Side-chain swaps in a minibinder directed at a DUF6933 domain

The target was a DUF6933 domain-containing protein from an unclassified member of the Acidobacteriota, and the binder was a 69-residue miniprotein.

Target sequence: MARIMCTQKLWKRLGHVGRAPSPIAGPQISGISLGPWAAKVFRYNRRDLVIALDERTYLTVVFPLAPRTEFRSSFANAVANALADLGVANPLARSESAAIEFEPLARLTNRSMAGSLNDLEFHCGIELEYHDDLRRVQRNLNDIPHVNREPCVPVDAVSQLFEHVFEGPSARAH

Starting binder: LLSYKDLFKEIAGSSNPLERIEVAQFMLDHPDEIDEPLNDFNKLHLKHVIKKSKEEVVARLASGQPVDQ

A model of the two together, with the target as the first chain:
């Protein structure tokens, strides 16, 4: 099961209430391709925003922290929107986003991903000067290349990951 | 010093791929005139802007569209 790895600040801001998982009786979810995630909180214009990064593809999502009781559903919705914007088939996008509701939280210890979150936060701030729509902001962030990644652009990495799972002669048609 | 943020806003707000190339290349060529050090992430990002903008120029030429608008 993939984990949501939180920075210390995000972990504390969530508290007991925000860290509570969905009930165990949630659906059995298998075949999940994304995760683990690294996530941080930052402040922009008096709002607390969460930026999260998939370790496998560097797919990036941005969503409001408030209310913290809806952290998992806000995160899941942001992932669903990101995958829909990339043209990922609806059943797959639903499975990936639904997994967020049940994934355990952990503390983030990966310095490389923490550094990437900081770089993305800086550019998220630039994007927010032009757009008040977080869905558009996260879409733009996913076009930014990352050092030492192949594919280096998250859009390309996600497309490769999901195309490979469903690749067939008709799926490769122009 | 010139603001990295303001220069990148000019890129982000431009529909003109030639302008995006010019601004991004200026930032890469003149890091000492910018208020943020260019780390490896920012250098790669600016090079990517140039690459994508050059591809846009080629696409516009192939379709008979103006390249500077």
């Amino acid at each position: 099961m993939a984990r949501i790895m939180c920075t210390q600040k995000l972990w504390k801001r969530l508290g007991h209430v925000g860290r509570a998982p969905s009930p165990i009786a949630g659906p059995q979810i298998s075949g999940i391709s994304l995760g683990p995630w690294a996530a941080k909180v930052f402040r922009y214009n008096r709002r607390d925003l969460v930026i999260a990064l998939d370790e496998r593809t560097y797919l990036t999502v941005v969503f409001p922290l408030a209310p913290r009781t809806e952290f998992r559903s806000s995160f899941a919705n942001a992932v669903a929107n990101a995958l829909a914007d990339l043209g990922v088939a609806n059943p797959l996008a639903r499975s990936e986003s639904a997994a967020i509701e049940f994934e355990p939280l952990a503390r983030l210890t990966n310095r490389s991903m923490a550094g990437s979150l900081n770089d993305l936060e800086f550019h998220c701030g630039i994007e927010l000067e032009y757009h008040d729509d977080l869905r558009r902001v996260q879409r733009n962030l996913n076009d930014i290349p990352h050092v030492n990644r192949e594919p280096c652009v998250p859009v390309d990495a996600v497309s490769q990951l999901f195309e490979h799972v469903f690749e067939g002669p008709s799926a490769r048609a122009h | 010093l010139l603001s990295y943020k303001d220069l990148f806003k000019e890129i982000a707000g431009s529909s003109n791929p030639l302008e995006r190339i010019e601004v991004a290349q200026f930032m890469l060529d003149h890091p000492d005139e910018i208020d943020e050090p260019l780390n490896d992430f920012n250098k790669l990002h600016l090079k990517h802007v140039i690459k994508k903008s050059k591809e846009e120029v080629v696409a516009r030429l192939a379709s008979g569209q103006p390249v500077d608008q």

The site comprised a helical surface, running from target D119 to Y130, and a neighbouring stretch from D143 to V147 that was mostly loop. The binder faced it mainly with its first and third helices. All structures and effects described here were predicted by models, and none was checked by experiment. Each step made its swaps in the best design so far, the incumbent, and was judged against it. Residues numbered above 100 belong to the target, and the others to the binder.

1. The swap K9→L left predicted affinity about level, and the starting design remained the incumbent. In the first helix, K9 had formed a salt bridge with target E129 and packed against Y130. Leucine gave up these interactions but lay against I126 and E129, keeping the backbone hydrogen bond to Y130. The new nonpolar contact may have offset the lost charge pair.

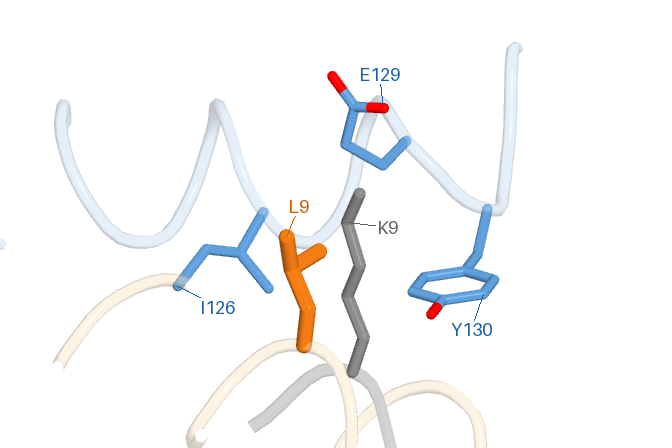
K9→L beside target I126, E129 and Y130, with the old side chain in gray, the new one in orange and target residues in blue. The close-ups each come from a single predicted structure, whose polar contacts are dashed; the text goes by what most predictions agree on, which may be fewer bonds.

2. L44→N, in the third helix, was predicted to be harmless but brought no gain, so it was not kept. Leucine had covered target P145, H146 and V147, whereas asparagine reached only V147. Full nonpolar coverage of this loop was apparently dispensable.

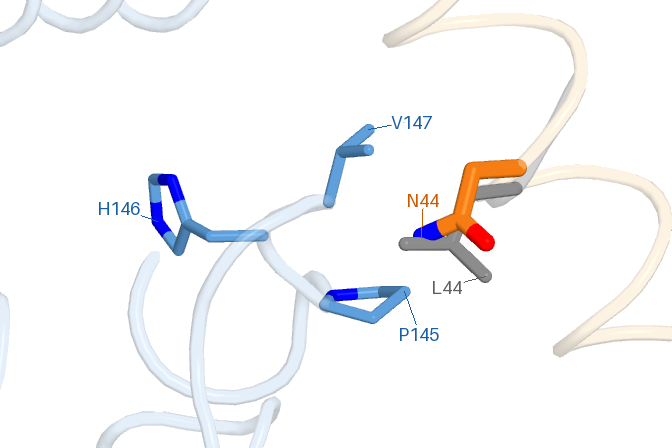
L44→N beside target P145, H146 and V147.

3. With N42→S and L44→D together, computed binding went down sharply. The variant could not be placed on the target with confidence, so its contacts were unknown. Serine may have been too short to reproduce the hydrogen bond from N42 to target H123, and aspartate brought a charge to a position facing P145 and V147. Either could have been responsible.

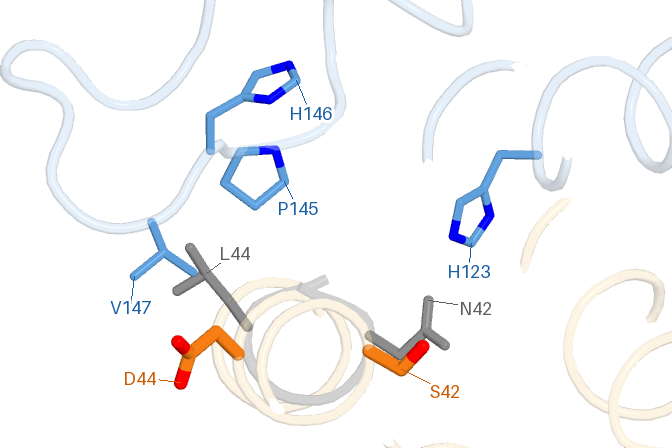
N42→S and L44→D with target H123, P145, H146 and V147.

4. Pairing E10→Y with N42→H made no appreciable difference to predicted affinity, and the incumbent stood. Position 10 only grazed target Y130 with either side chain. H42 lost the hydrogen bond to H123 and made just glancing contact with it and D119, while the first helix rearranged its packing. Binder H45, however, gained a hydrogen bond to H123, which may have compensated.

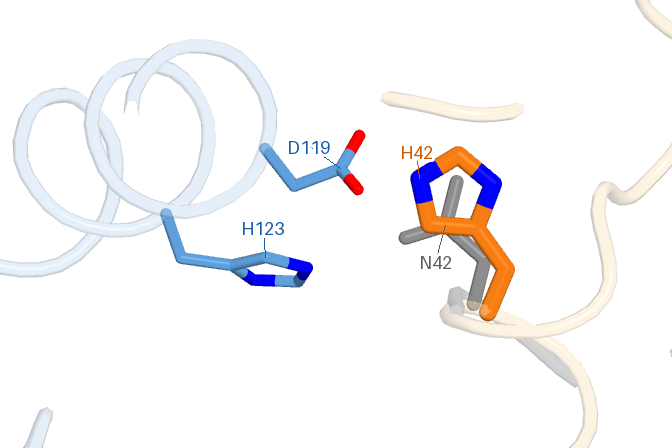
N42→H near target D119 and H123.

5. The double swap N39→W and F41→W caused a large fall in predicted affinity, and no reliable binding pose emerged. N39, in the loop before the third helix, had hydrogen-bonded to target D119. F41 had rested against D119, H123, I144 and H146, spanning the helical and loop parts of the site. Two bulky indole rings may have crowded this junction, although their separate effects were unknown.

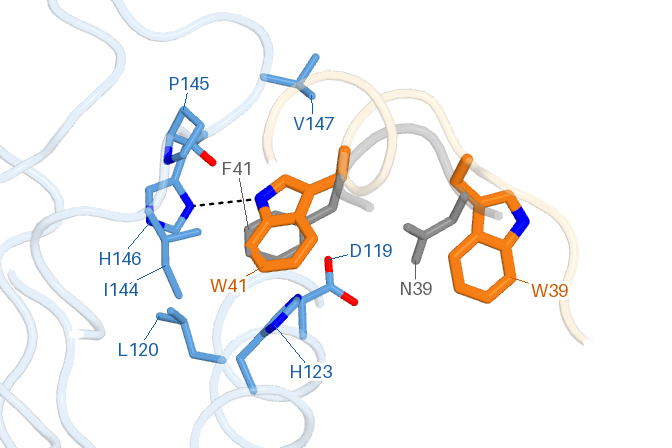
N39→W and F41→W among target residues including D119, H123, I144 and H146.

6. Under K9→E and L44→Y, the modelled interface deteriorated. Glutamate retained packing on target Y130 but lost the backbone hydrogen bond and the salt bridge to E129. Y44 touched the same loop residues as leucine had. As losing that salt bridge was tolerated in step 1, repulsion from E129 or the bulk of tyrosine seemed likelier causes.

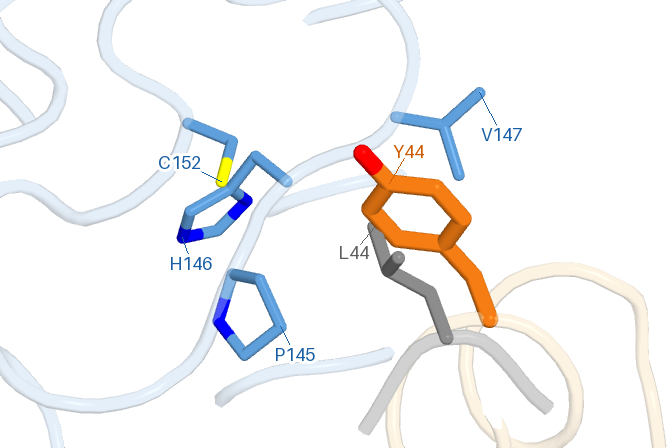
L44→Y against target P145, H146, V147 and C152.

7. K9→L combined with H45→R raised predicted affinity, and this design became the incumbent. L9 again packed on target I126 and E129. In the third helix, arginine preserved the packing of histidine on H123 and I144, while adding a hydrogen bond to H123 and a salt bridge to E127. Because K9→L alone had been neutral, the gain probably owed much to this longer, positively charged side chain, at least in the company of L9.

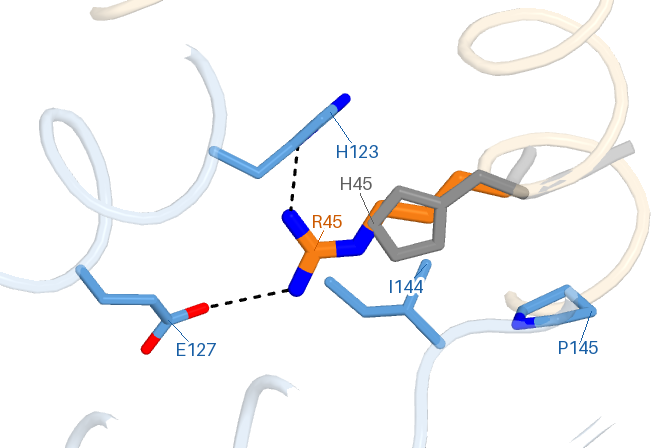
H45→R with target H123, E127, I144 and P145.

8. F41→K was predicted to be harmful and was discarded. In the incumbent, the phenyl ring had packed against target D119, L120, H123, I144 and H146. Lysine left all of these and touched only V147, and the contacts of the first helix shifted too. This single swap suggested that a flexible, charged chain could not replace a flat hydrophobic ring between helix and loop.

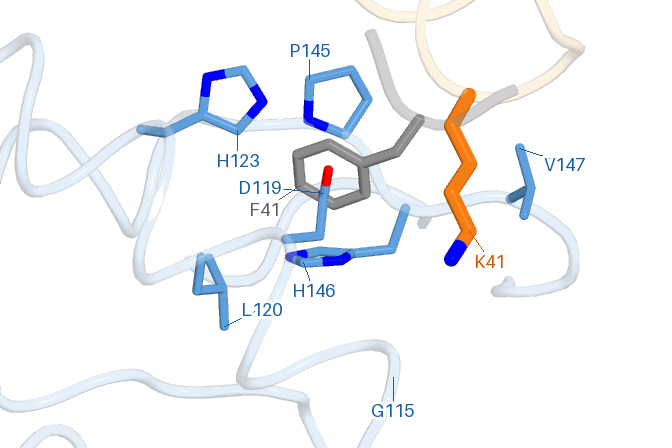
F41→K among target residues including D119, L120, H123, H146 and V147.

9. Computed binding went up with L2→P and the reversion R45→H, giving a new incumbent that carried P2 and L9. Histidine surrendered the salt bridge to target E127 and the hydrogen bond to H123, but still packed on H123 and I144. Position 2 had no lasting target contact before or after. Nearby, K5 and F8 gained packing on F122, and F8 on H123, while Y4 drew away from H123 and I126 and E36 left F122. The design differed from that of step 1 only by P2, so proline may have acted indirectly on the start of the first helix. The contacts did not establish how.

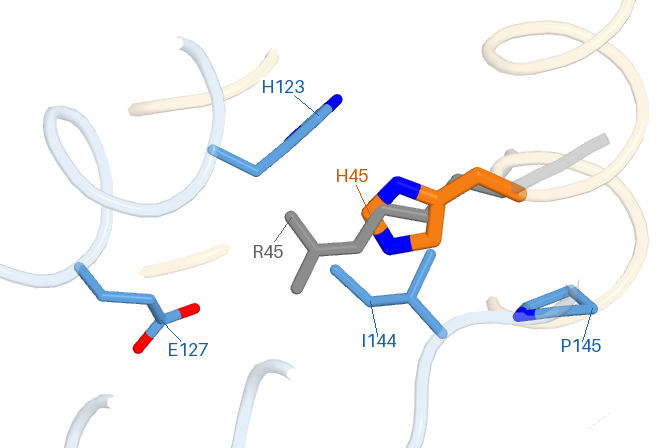
R45→H with target H123, E127, I144 and P145.

10. Predicted affinity fell with N42→Y, and the swap was dropped. Tyrosine exchanged the hydrogen bond to target H123 for packing on F122 and H123. Histidine had lost the same bond without an overall penalty in step 4, so the cost here may have come from the larger ring, or from the absence of a replacement bond.

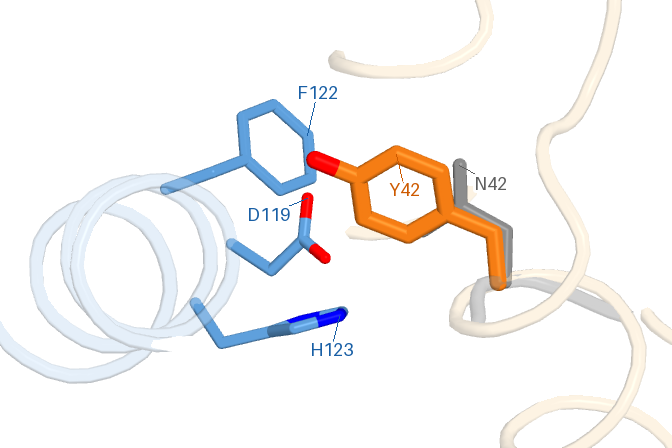
N42→Y beside target D119, F122 and H123.

11. F8→Y with L44→V made the modelled interface deteriorate severely. In the first helix, Y8 kept target H123 and I126 but lost F122, and the shorter V44 no longer reached H146. The hydrogen bond from N42 to H123 also disappeared, as did the packing of L9 on E129. An awkwardly placed hydroxyl, or a β-branched residue poorly suited to a helix, might have disturbed the fit, but neither swap was tried alone.

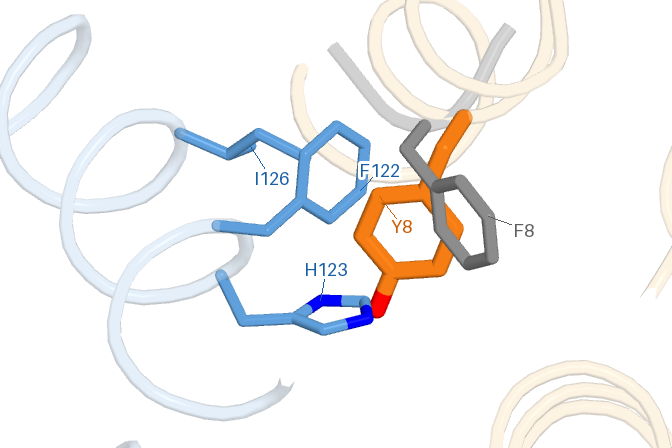
F8→Y against target F122, H123 and I126.

12. The pair A12→V and D40→E lowered computed binding. Valine packed on target Y130 as alanine had, and position 40 remained at the fringe of V147. The differences lay elsewhere: K5 and F8 lost F122, and Y4 replaced N42 as a hydrogen-bond partner of H123. The larger valine may have nudged the first helix, though the contacts at the swapped positions offered no explanation.

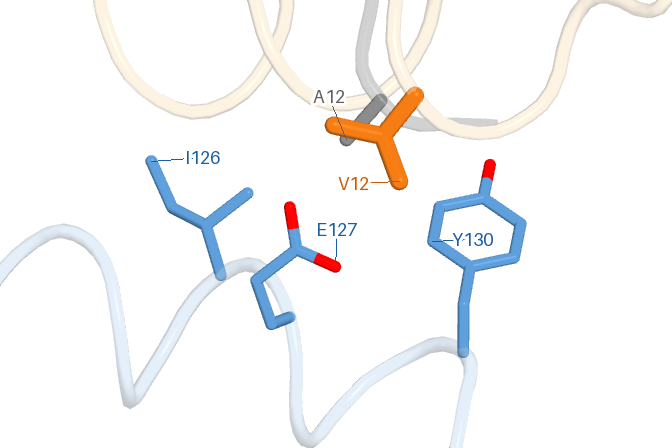
A12→V near target I126, E127 and Y130.

13. A steep drop in predicted affinity followed L9→M and L44→Y. Methionine reproduced the contacts of leucine with target I126, E129 and Y130, and tyrosine even extended its reach to C152. Binder H48, however, lost the hydrogen bond it made to the backbone of D143 in the incumbent. Together with step 6, this cast suspicion on a large ring at position 44, without isolating it.

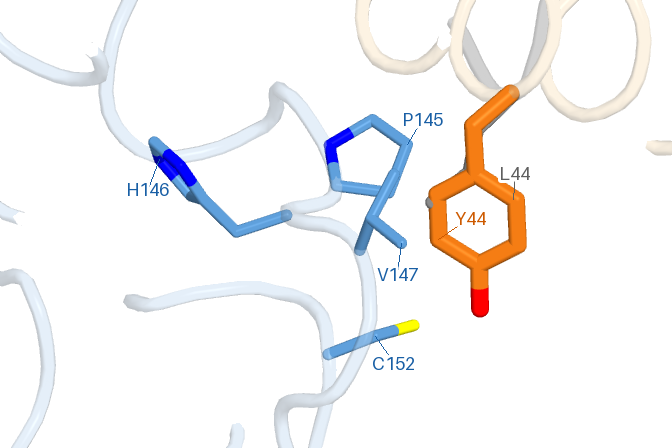
L44→Y beside target P145, H146, V147 and C152.

14. L44→K and H48→F were predicted to be very harmful in combination, and the variant had no dependable placement on the target. Phenylalanine lacked the polar groups with which H48 had bonded to the backbone of target D143, and lysine put a charge where leucine had covered P145 to V147. Both swaps faced the same loop, and their effects could not be separated.

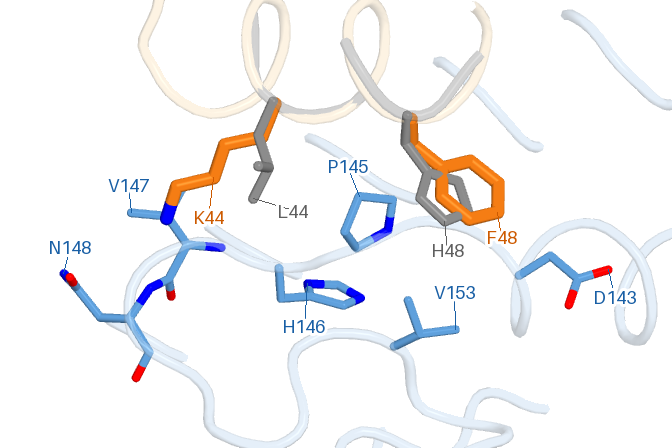
L44→K and H48→F laid onto the earlier design's pose, near target D143, P145, H146 and V147.

15. When F8→S accompanied N42→Y, computed binding went down. Serine stayed against target F122 and I126 but lost H123, and K5 lost I126. Y42 again traded its hydrogen bond for packing on F122 and H123. Since N42→Y alone had produced a comparable decline, this step did not show that the ring at position 8 was essential.

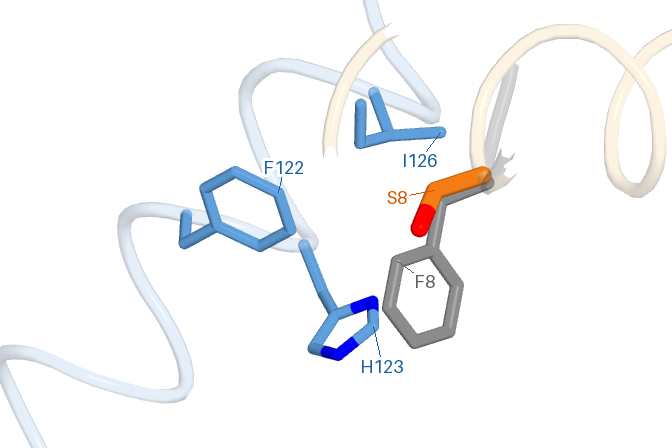
F8→S beside target F122, H123 and I126.

16. Predicted affinity fell a long way with L9→F and F41→R. F9 kept the contacts of leucine. Arginine formed a salt bridge with target D119 and a hydrogen bond to the backbone of G115, and it touched V147, but it abandoned H123, I144 and H146. N39 also lost its bond to D119. The resemblance to step 8 suggested that new polar bonds could not repay the lost aromatic packing, although F9 may have contributed.

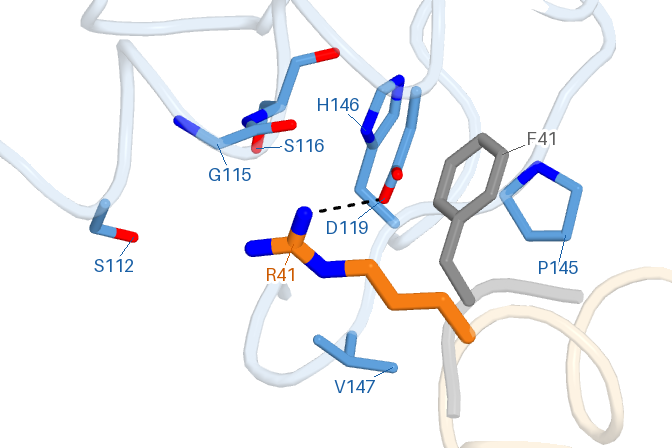
F41→R among target residues including G115, D119, H146 and V147.

17. The single swap Y4→L improved the modelled interface and was carried forward with P2 and L9 in a new incumbent. By this stage tyrosine, near the start of the first helix, packed only on target F122, and leucine did the same. The contacts therefore did not explain the gain. A smaller, wholly nonpolar side chain that favors helices may simply have sat better against the F122 ring.

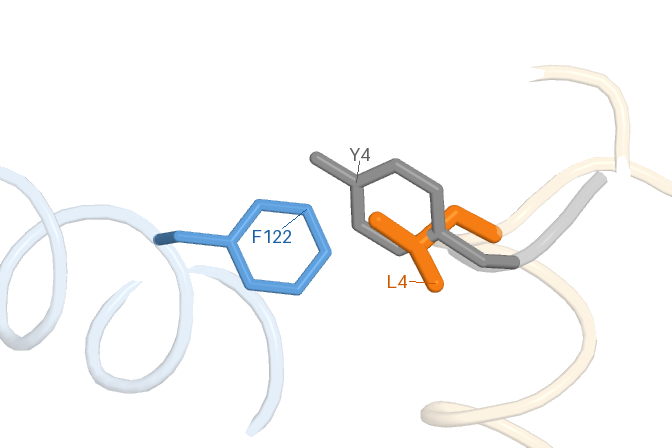
Y4→L against target F122.

18. H48→N left computed binding essentially unchanged, and the incumbent was retained. Asparagine preserved both the hydrogen bond to the backbone of target D143 and the packing on P145. Its amide could apparently stand in for the polar nitrogen of histidine, so an aromatic ring seemed unnecessary here.

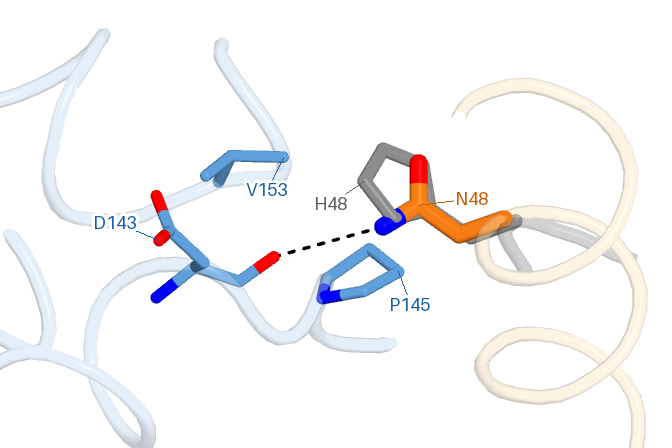
H48→N with target D143, P145 and V153.

The best design overall was that of step 17, which differed from the start by L2→P, Y4→L and K9→L. Its predicted affinity was far higher, and its interface was modelled with confidence.

Final binder: LPSLKDLFLEIAGSSNPLERIEVAQFMLDHPDEIDEPLNDFNKLHLKHVIKKSKEEVVARLASGQPVDQ

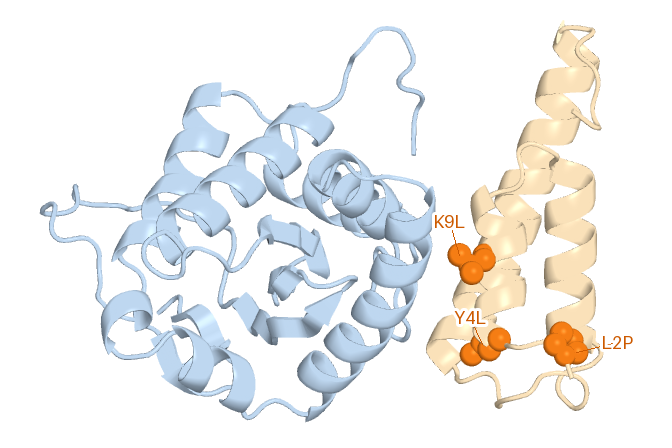
The final complex, with the target in pale blue, the binder in pale orange and the side chains that differ from the start as orange spheres.

Taken together, the predictions favored a largely nonpolar first helix along target F122, H123, I126 and Y130, built from L4, F8, L9 and a small A12, with K5 packing alongside. Leucine outperformed tyrosine at position 4, and position 9 did not need a salt bridge to E129. Proline at position 2 appeared useful despite lying outside the interface.

In the third helix, the predictions favored phenylalanine at position 41, bridging target D119 and H123 to I144 and H146. Around it they favored modestly sized polar residues: N39 bonding to D119, N42 bonding to H123, and histidine or asparagine at position 48 bonding to the backbone of D143. Position 45 packed on H123 and I144 as either histidine or arginine, the latter also reaching E127. Position 44 accepted leucine or asparagine against the target loop.

The clearest choices to avoid were lysine at position 41 and tyrosine at position 42, each predicted to be harmful on its own. Paired swaps also counted, less decisively, against tryptophan at 39, tryptophan or arginine at 41, charged, β-branched or aromatic residues at 44, and phenylalanine at 48.